# Swapping residues in a nanobody against a Comamonas CdiI domain

A lone tryptophan marks this site on the CdiI C-terminal domain-containing protein from Comamonas. It sits on a strand, with loops and a short helix nearby. The structures here are computed rather than measured, so read every effect on binding as a prediction too.

Target sequence: MTFNIKISKDTKCENGFHYEIDIGAHREVVPIMTTRWSPEAYKRQWVEALEFLVASRSSRCALITCIQPESVSYGITYWALFREGDFVYFQERFIRYGYRRFLISPMTVDRYMPDRMEGTFEEYSQISEWVLPISDIQKFLLSINDGYFQKHHL

Starting nanobody: QVQLQESGGGLVQAGGSLRLSCAASGNISRYNRLGWYRQAPGKEREFVASIVLETITKYADSVKGRFTISRDNAKNTVYLQMNSLKPEDTAVYYCAVGLSNRVGTRDDYDYWGQGTQVTVSS

The two are predicted to dock like this:
Amino acid sequence: MTFNIKISKDTKCENGFHYEIDIGAHREVVPIMTTRWSPEAYKRQWVEALEFLVASRSSRCALITCIQPESVSYGITYWALFREGDFVYFQERFIRYGYRRFLISPMTVDRYMPDRMEGTFEEYSQISEWVLPISDIQKFLLSINDGYFQKHHL
Amino acid sequence: QVQLQESGGGLVQAGGSLRLSCAASGNISRYNRLGWYRQAPGKEREFVASIVLETITKYADSVKGRFTISRDNAKNTVYLQMNSLKPEDTAVYYCAVGLSNRVGTRDDYDYWGQGTQVTVSS
Repeated sequence: MTFNIKISKDTKCENGFHYEIDIGAHREVVPIMTTRWSPEAYKRQWVEALEFLVASRSSRCALITCIQPESVSYGITYWALFREGDFVYFQERFIRYGYRRFLISPMTVDRYMPDRMEGTFEEYSQISEWVLPISDIQKFLLSINDGYFQKHHL
Repeated sequence: QVQLQESGGGLVQAGGSLRLSCAASGNISRYNRLGWYRQAPGKEREFVASIVLETITKYADSVKGRFTISRDNAKNTVYLQMNSLKPEDTAVYYCAVGLSNRVGTRDDYDYWGQGTQVTVSS
């Protein structure tokens, strides 16, 4: 069972990209908007967020998957990751700027996003959630570093 | 391909206990999700319990505190311990396994058992 996230060029769109996310047996391929952020900006945000997540047994983070200019968008699309000990819970969410427009940004989504809502049966049962061991996140982070190391080993 | 066979059903008086077993023909350790469902005559199949990644359990509100799901990978078996049984627990009980690591009550299973009858008399 594995975790992975990456950006690839969309073969159906000349200048388009998609991101791919594997959450164990669950896989999504979704178009990703690069009008405000480059593909590299998304990748950097994901790595930094995941590094923060592995640092504490009761942390949380957001993986940003859609950020557009505020003139054409009302919020940010993200994967919310909630760490509970050795497990990480994944939910796909959207956070509206609303009256908190000057507070909500890609760097603060994890601060303002709602809690995991443990035991909230109605909302929870309507929102899809997946779980992985934290070791799968750690393996992913190691795989990006090992790729560099292997490439330079002669 | 795994085949599932439930056992341990039967007739029991209200307040009694039963332990259901679900024997698998193959290695259940490769399945991330194990579950129990039940269906009473004329009703839709409903969620009873699930276990994800061996330790993460969820129960229907109607059985919470009375039922316990567990797994024994060495025996390729899933269990449902049912205590304090009530007449409304009367149903055919089905076990299921799936590769999905999804949390919650949705039917996200690849293989289902044939079912075992549980009848709770008042």

Numbering is sequential along each chain, not by an antibody scheme. Each mutant is made from the best design so far and compared with it, and only swaps that improve on it are carried forward.

## Leucine 53 to histidine

The binder's Leu53, in CDR2, rests against target Met1, Phe87, Val131 and Leu132. Where does the histidine mutant stand relative to the starting design?

Result: Far behind in predicted binding. The mutant cannot be placed reliably on the target, probably because a polar ring suits this hydrophobic patch poorly.

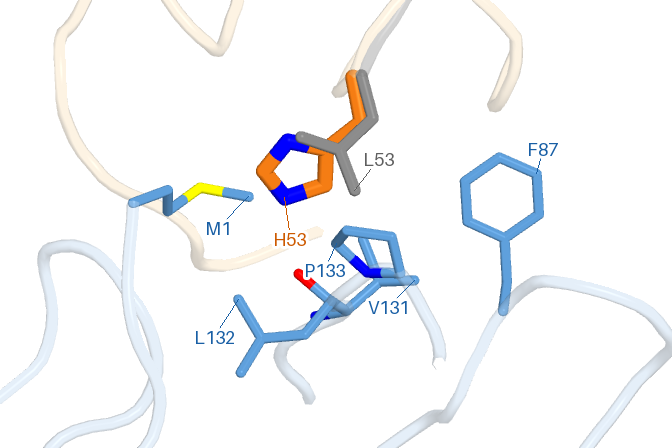
Leucine 53 (gray) to histidine (orange), overlaid on the earlier pose, with target Met1, Phe87, Val131 and Leu132 in blue. Here and below, any dashes link polar atoms that lie close in one sampled model; the description keeps to bonds found in a majority of the models.

## Valine 103 to methionine

In CDR3, Val103 contacts target Tyr89, Glu129, Trp130 and Val131, and its backbone hydrogen-bonds to that of Glu129. Would you keep a methionine here or drop it?

Result: Either way, predicted binding hardly shifts, so valine stays. Methionine loses Trp130 but retains the other contacts, including the backbone bond, which may explain the tolerance.

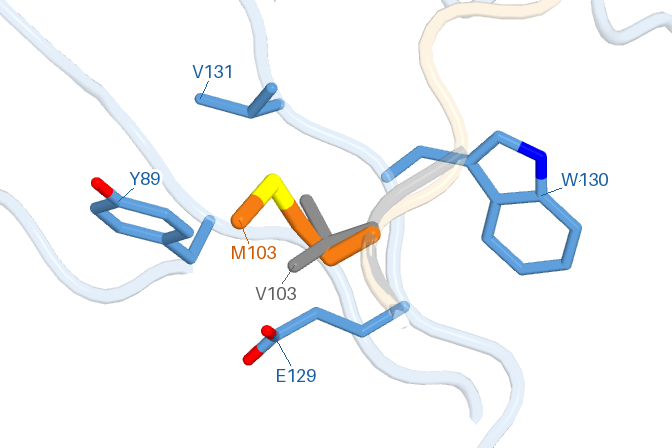
Valine 103 to methionine, with target Tyr89, Glu129, Trp130 and Val131.

## Serine 100 to glycine

Ser100 of CDR3 only grazes target Ala25. Is a swap to glycine harmful or helpful to the complex?

Result: Very harmful, by prediction, and no dependable binding arrangement emerges. So faint a contact cannot explain this; glycine may make the loop too flexible.

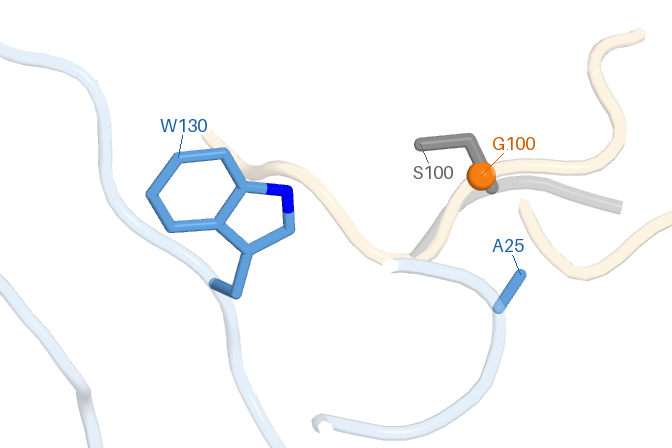
Serine 100 to glycine, with target Ala25 and Trp130.

## Asparagine 101 to tryptophan

Asn101 of CDR3 touches target Met1 and hydrogen-bonds to the backbone of Ile23, Ala25 and Val131. Its own backbone also pairs with that of Val131. Is binding preserved with tryptophan?

Result: No, predicted binding is greatly reduced, and the nanobody's placement becomes uncertain. The bulky ring probably cannot fit where the small amide bridges separate parts of the target.

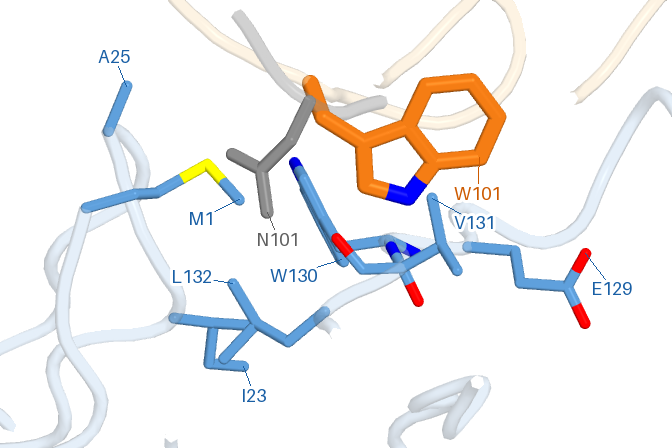
Asparagine 101 to tryptophan, overlaid on the earlier pose, with target Met1, Ile23, Ala25 and Val131.

## Leucine 99 to valine

Leu99 of CDR3 lightly brushes target Ala25. Would you expect valine to destabilise the complex?

Result: No, predicted stability stays about the same. Valine brushes Ala25 too, while binder Leu53 loses target Met1. Position 99 seems to contribute little packing.

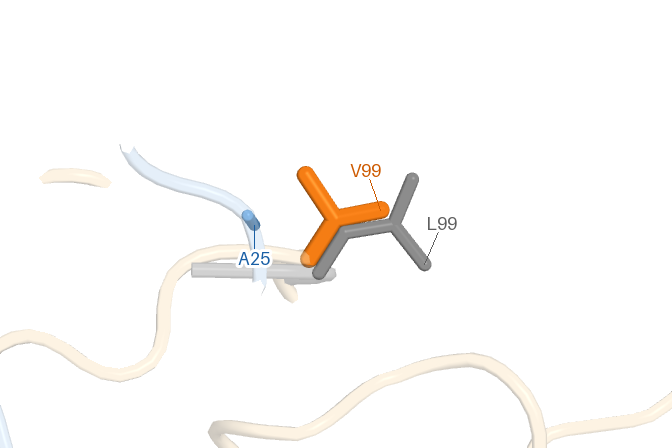
Leucine 99 to valine, with target Ala25.

## Isoleucine 56 to tryptophan

Ile56 of CDR2 lies against target Phe87 and Val131. Where does the tryptophan mutant stand against the best design so far?

Result: Behind it in predicted binding, with no trustworthy fit to the target. Tryptophan is also hydrophobic, so its size or shape is the likelier problem.

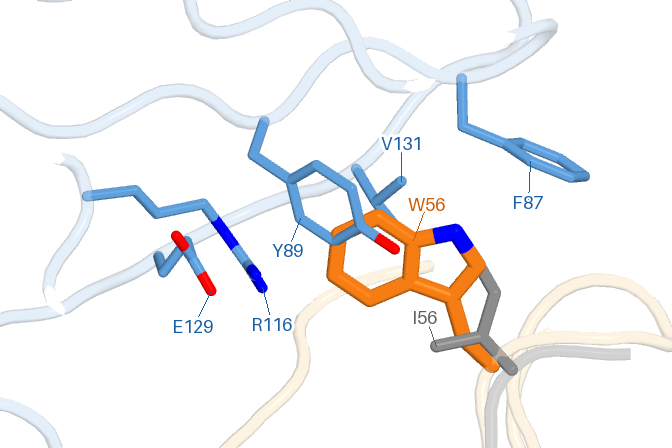
Isoleucine 56 to tryptophan, overlaid on the earlier pose, with target Phe87, Tyr89 and Val131.

## Asparagine 101 to isoleucine

The binder's Asn101 links the target backbone at Ile23, Ala25 and Val131. Would you keep or drop isoleucine, which is similar in size?

Result: Drop it; predicted binding suffers badly, and the model finds no convincing complex. Isoleucine's side chain cannot form hydrogen bonds, which suggests that size alone is not enough here.

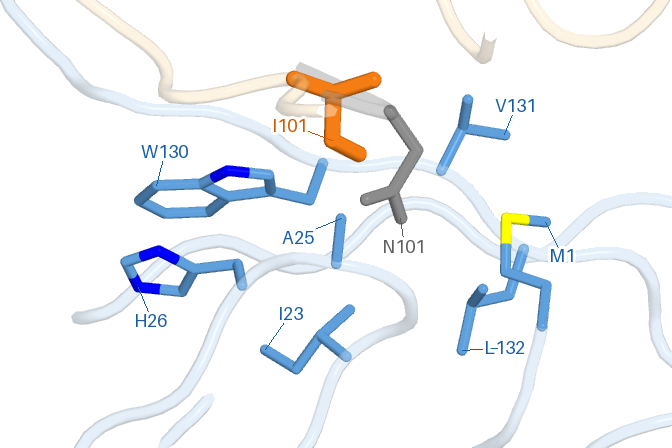
Asparagine 101 to isoleucine, overlaid on the earlier pose, with target Ile23, Ala25 and Val131.

## Arginine 102 to histidine

Arg102 of CDR3 hydrogen-bonds to target Ser128 and leans on the site's tryptophan, Trp130. Is histidine harmful or helpful?

Result: Neither; the prediction is roughly neutral. Histidine still meets Trp130, though the Ser128 bond goes, as does binder Leu53's contact with target Met1. The Ser128 bond appears dispensable in this design.

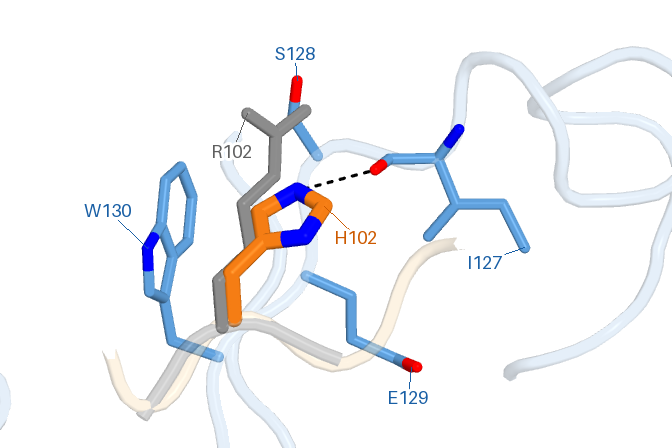
Arginine 102 to histidine, with target Ser128 and Trp130.

## Leucine 99 to glutamine

The binder's Leu99 makes only glancing contact with target Ala25. Is binding preserved with polar glutamine?

Result: Yes, predicted binding is essentially preserved. Glutamine skims Ala25, and binder Leu53 again loses target Met1. With valine also tolerated, this position looks peripheral.

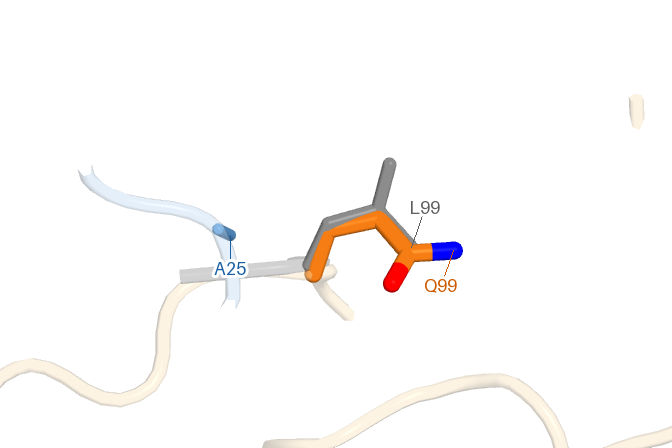
Leucine 99 to glutamine, with target Ala25.

## Threonine 105 to proline

Thr105 of CDR3 has no consistent partner on the target. Would you expect proline to destabilise the complex?

Result: No, the complex is predicted to be stabilised, and the swap is carried forward. Proline settles against Phe121, Tyr124 and Ser125 on the target helix and may also stiffen the loop.

That apparently outweighs the costs. Binder Lys58 comes near the like-charged target Arg116, binder Leu53 loses target Met1, and binder Val103 loses its packing with target Glu129 and Trp130.

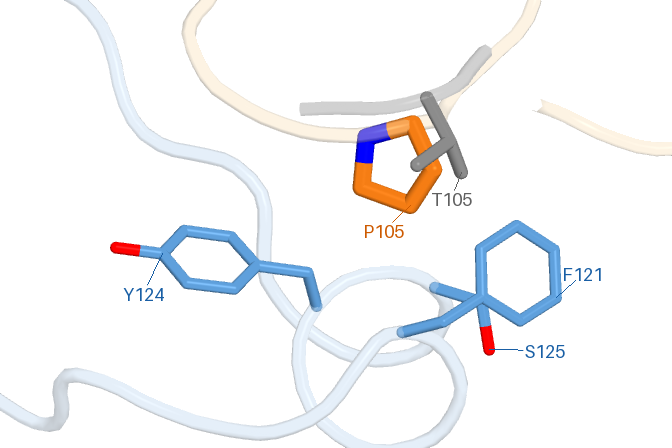
Threonine 105 to proline, with target Phe121, Tyr124 and Ser125.

## Arginine 30 to serine

Arg30 of CDR1 makes no lasting contact with the target. Where does the serine mutant stand relative to the best design so far, which now carries Pro105?

Result: About level in predicted binding, probably because serine also stays clear of the target. Binder Arg106 gains a hydrogen bond to the backbone of target Gln126, without evident benefit.

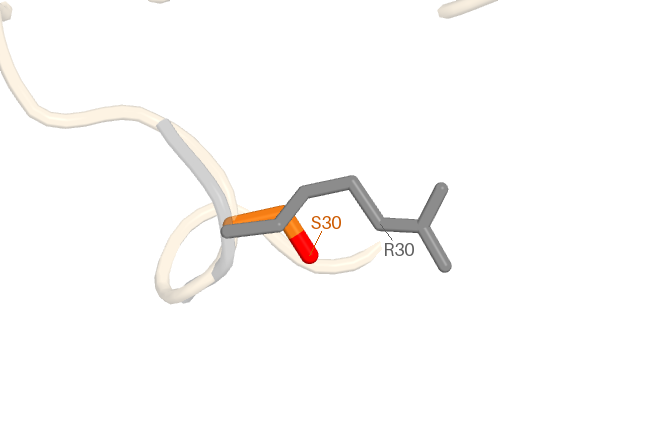
Arginine 30 to serine, with no target residue near enough to draw.

## Aspartate 107 to glycine

Asp107 of CDR3 likewise lacks a regular target partner. Would you keep or drop the glycine mutant?

Result: Drop it; predicted binding falls sharply, leaving the bound arrangement in doubt. Target contacts do not explain this, though aspartate may help hold CDR3 in shape.

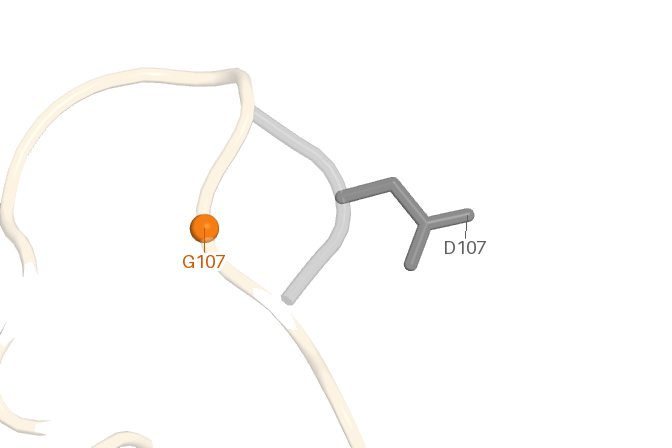
Aspartate 107 to glycine, overlaid on the earlier pose, with no target residue near enough to draw.

## Asparagine 101 to glycine

The binder's Asn101 still touches target Met1 and bonds to the backbone of Ile23, Ala25 and Val131. Is glycine harmful or helpful?

Result: Severely harmful in the model, which cannot settle on a placement. Glycine adds no bulk, so the missing amide is the likeliest cause shared with the tryptophan and isoleucine mutants.

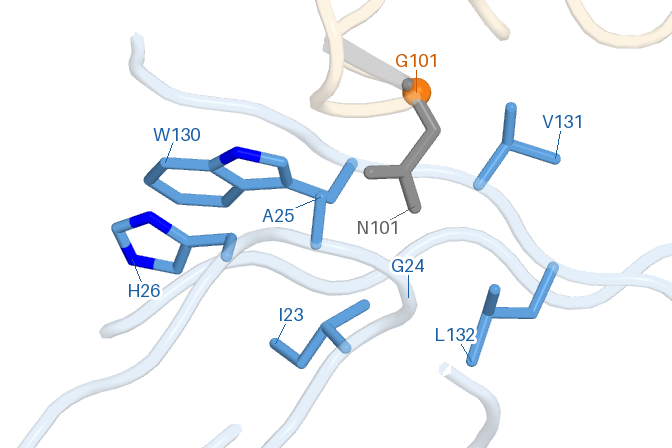
Asparagine 101 to glycine, with target Ile23, Ala25 and Val131.

## Glycine 104 to aspartate

Gly104 of CDR3 just reaches target Tyr124. Is binding preserved with aspartate?

Result: Preserved and improved, by prediction, so Asp104 joins Pro105. It contacts target Ser128 and hydrogen-bonds to the backbone of Glu129, plausibly because a short carboxylate is well suited to accept a bond from a backbone NH.

Elsewhere in the binder, Arg106 bonds to target Ser128, and Lys58 is no longer close to target Arg116; both may help. Binder Val103 regains packing with target Glu129 but loses Tyr89, and binder Pro105 loses target Ser125.

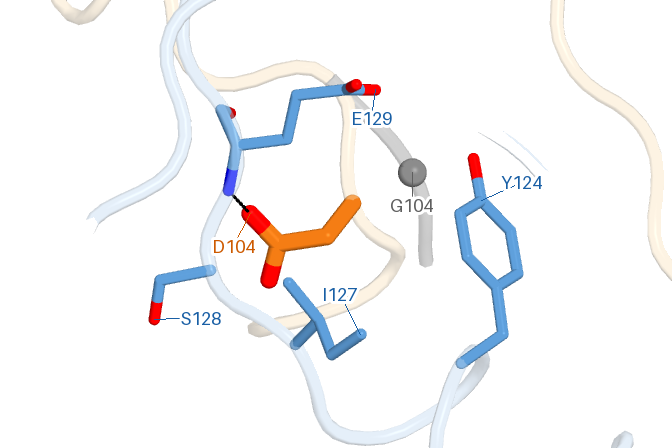
Glycine 104 to aspartate, with target Tyr124, Ile127, Ser128 and Glu129.

## Serine 100 to aspartate

The binder's Ser100 has only a faint contact with target Ala25. Would you expect aspartate to destabilise the complex?

Result: Yes, the complex is predicted to be less stable. Aspartate merely grazes target Ala25 and Trp130, which explains little. Since glycine also fares poorly, serine may support a particular loop shape.

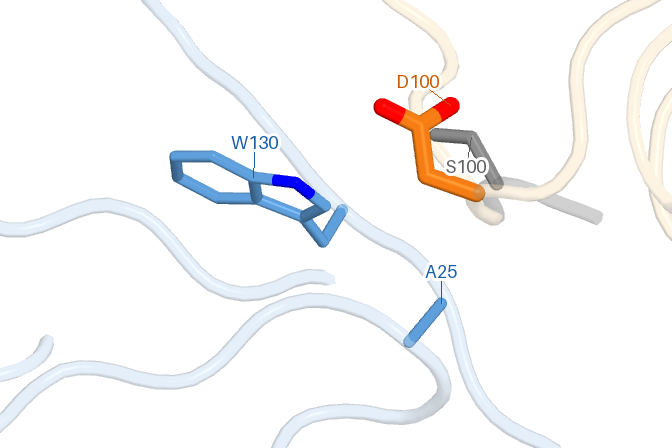
Serine 100 to aspartate, with target Ala25 and Trp130.

## Arginine 102 to tyrosine

The binder's Arg102 lies on target Trp130 and bonds to Ser128. Where does the tyrosine mutant stand against the best design so far?

Result: Far behind in predicted binding, without a credible bound structure. Tyrosine's larger rigid ring may not fit where flexible arginine or compact histidine does, although the histidine mutant has neither Asp104 nor Pro105 beside it.

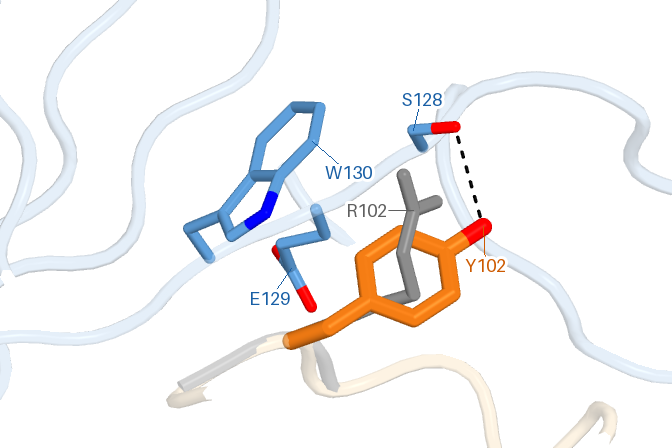
Arginine 102 to tyrosine, with target Ser128, Glu129 and Trp130.

## Lysine 58 to phenylalanine

Lys58 of CDR2 makes marginal contact with target Tyr124. Would you keep phenylalanine or drop it?

Result: Keep it; predicted binding improves. The ring nestles against target Phe121 and Tyr124, an aromatic surface that probably suits it better than charged lysine. Binder Phe47, in the framework, now meets target Phe121, binder Asp104 reaches target Tyr124, and binder Val103 trades packing with target Glu129 for Tyr89.

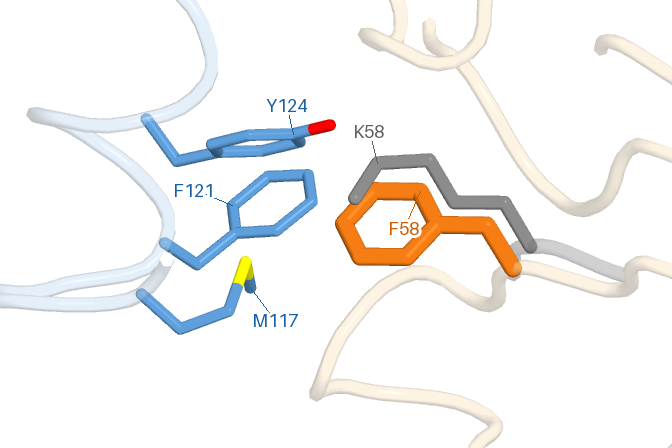
Lysine 58 to phenylalanine, with target Met117, Phe121 and Tyr124.

## What this target wants from a binder

The best design overall combines threonine 105 to proline, glycine 104 to aspartate and lysine 58 to phenylalanine. It is predicted to bind far better than the start, and its interface is modelled with confidence.

Its sequence: QVQLQESGGGLVQAGGSLRLSCAASGNISRYNRLGWYRQAPGKEREFVASIVLETITFYADSVKGRFTISRDNAKNTVYLQMNSLKPEDTAVYYCAVGLSNRVDPRDDYDYWGQGTQVTVSS

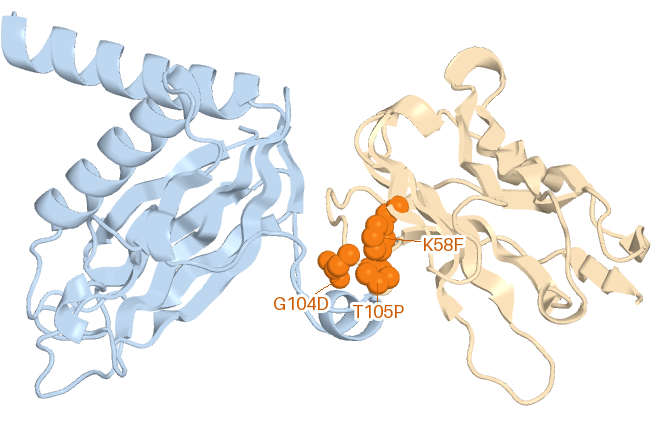
The whole final complex, with the target pale blue, the binder pale orange and the changed side chains as orange spheres.

The predictions favor a CDR3 that hydrogen-bonds to the target backbone through the amide of Asn101, the main chain of Val103 and an aspartate at 104, supported by Arg106. Binder position 103 accepts hydrophobic valine or methionine. Position 102 covers target Trp130 with arginine or, at least in the starting loop, histidine.

They also favor covering the target's hydrophobic patches. Aliphatic Leu53 and Ile56 on the binder suit target Phe87 and Val131, while the rings of binder Phe58 and Pro105 suit target Phe121 and Tyr124. Binder positions 30 and 99 are indifferent to the swaps tried.

The predictions argue against replacing Asn101, putting a polar ring at 53, or adding bulky aromatics at 56 or 102. They also favor leaving the binder's Ser100 and Asp107 alone, since both seem to matter despite little or no contact with the target.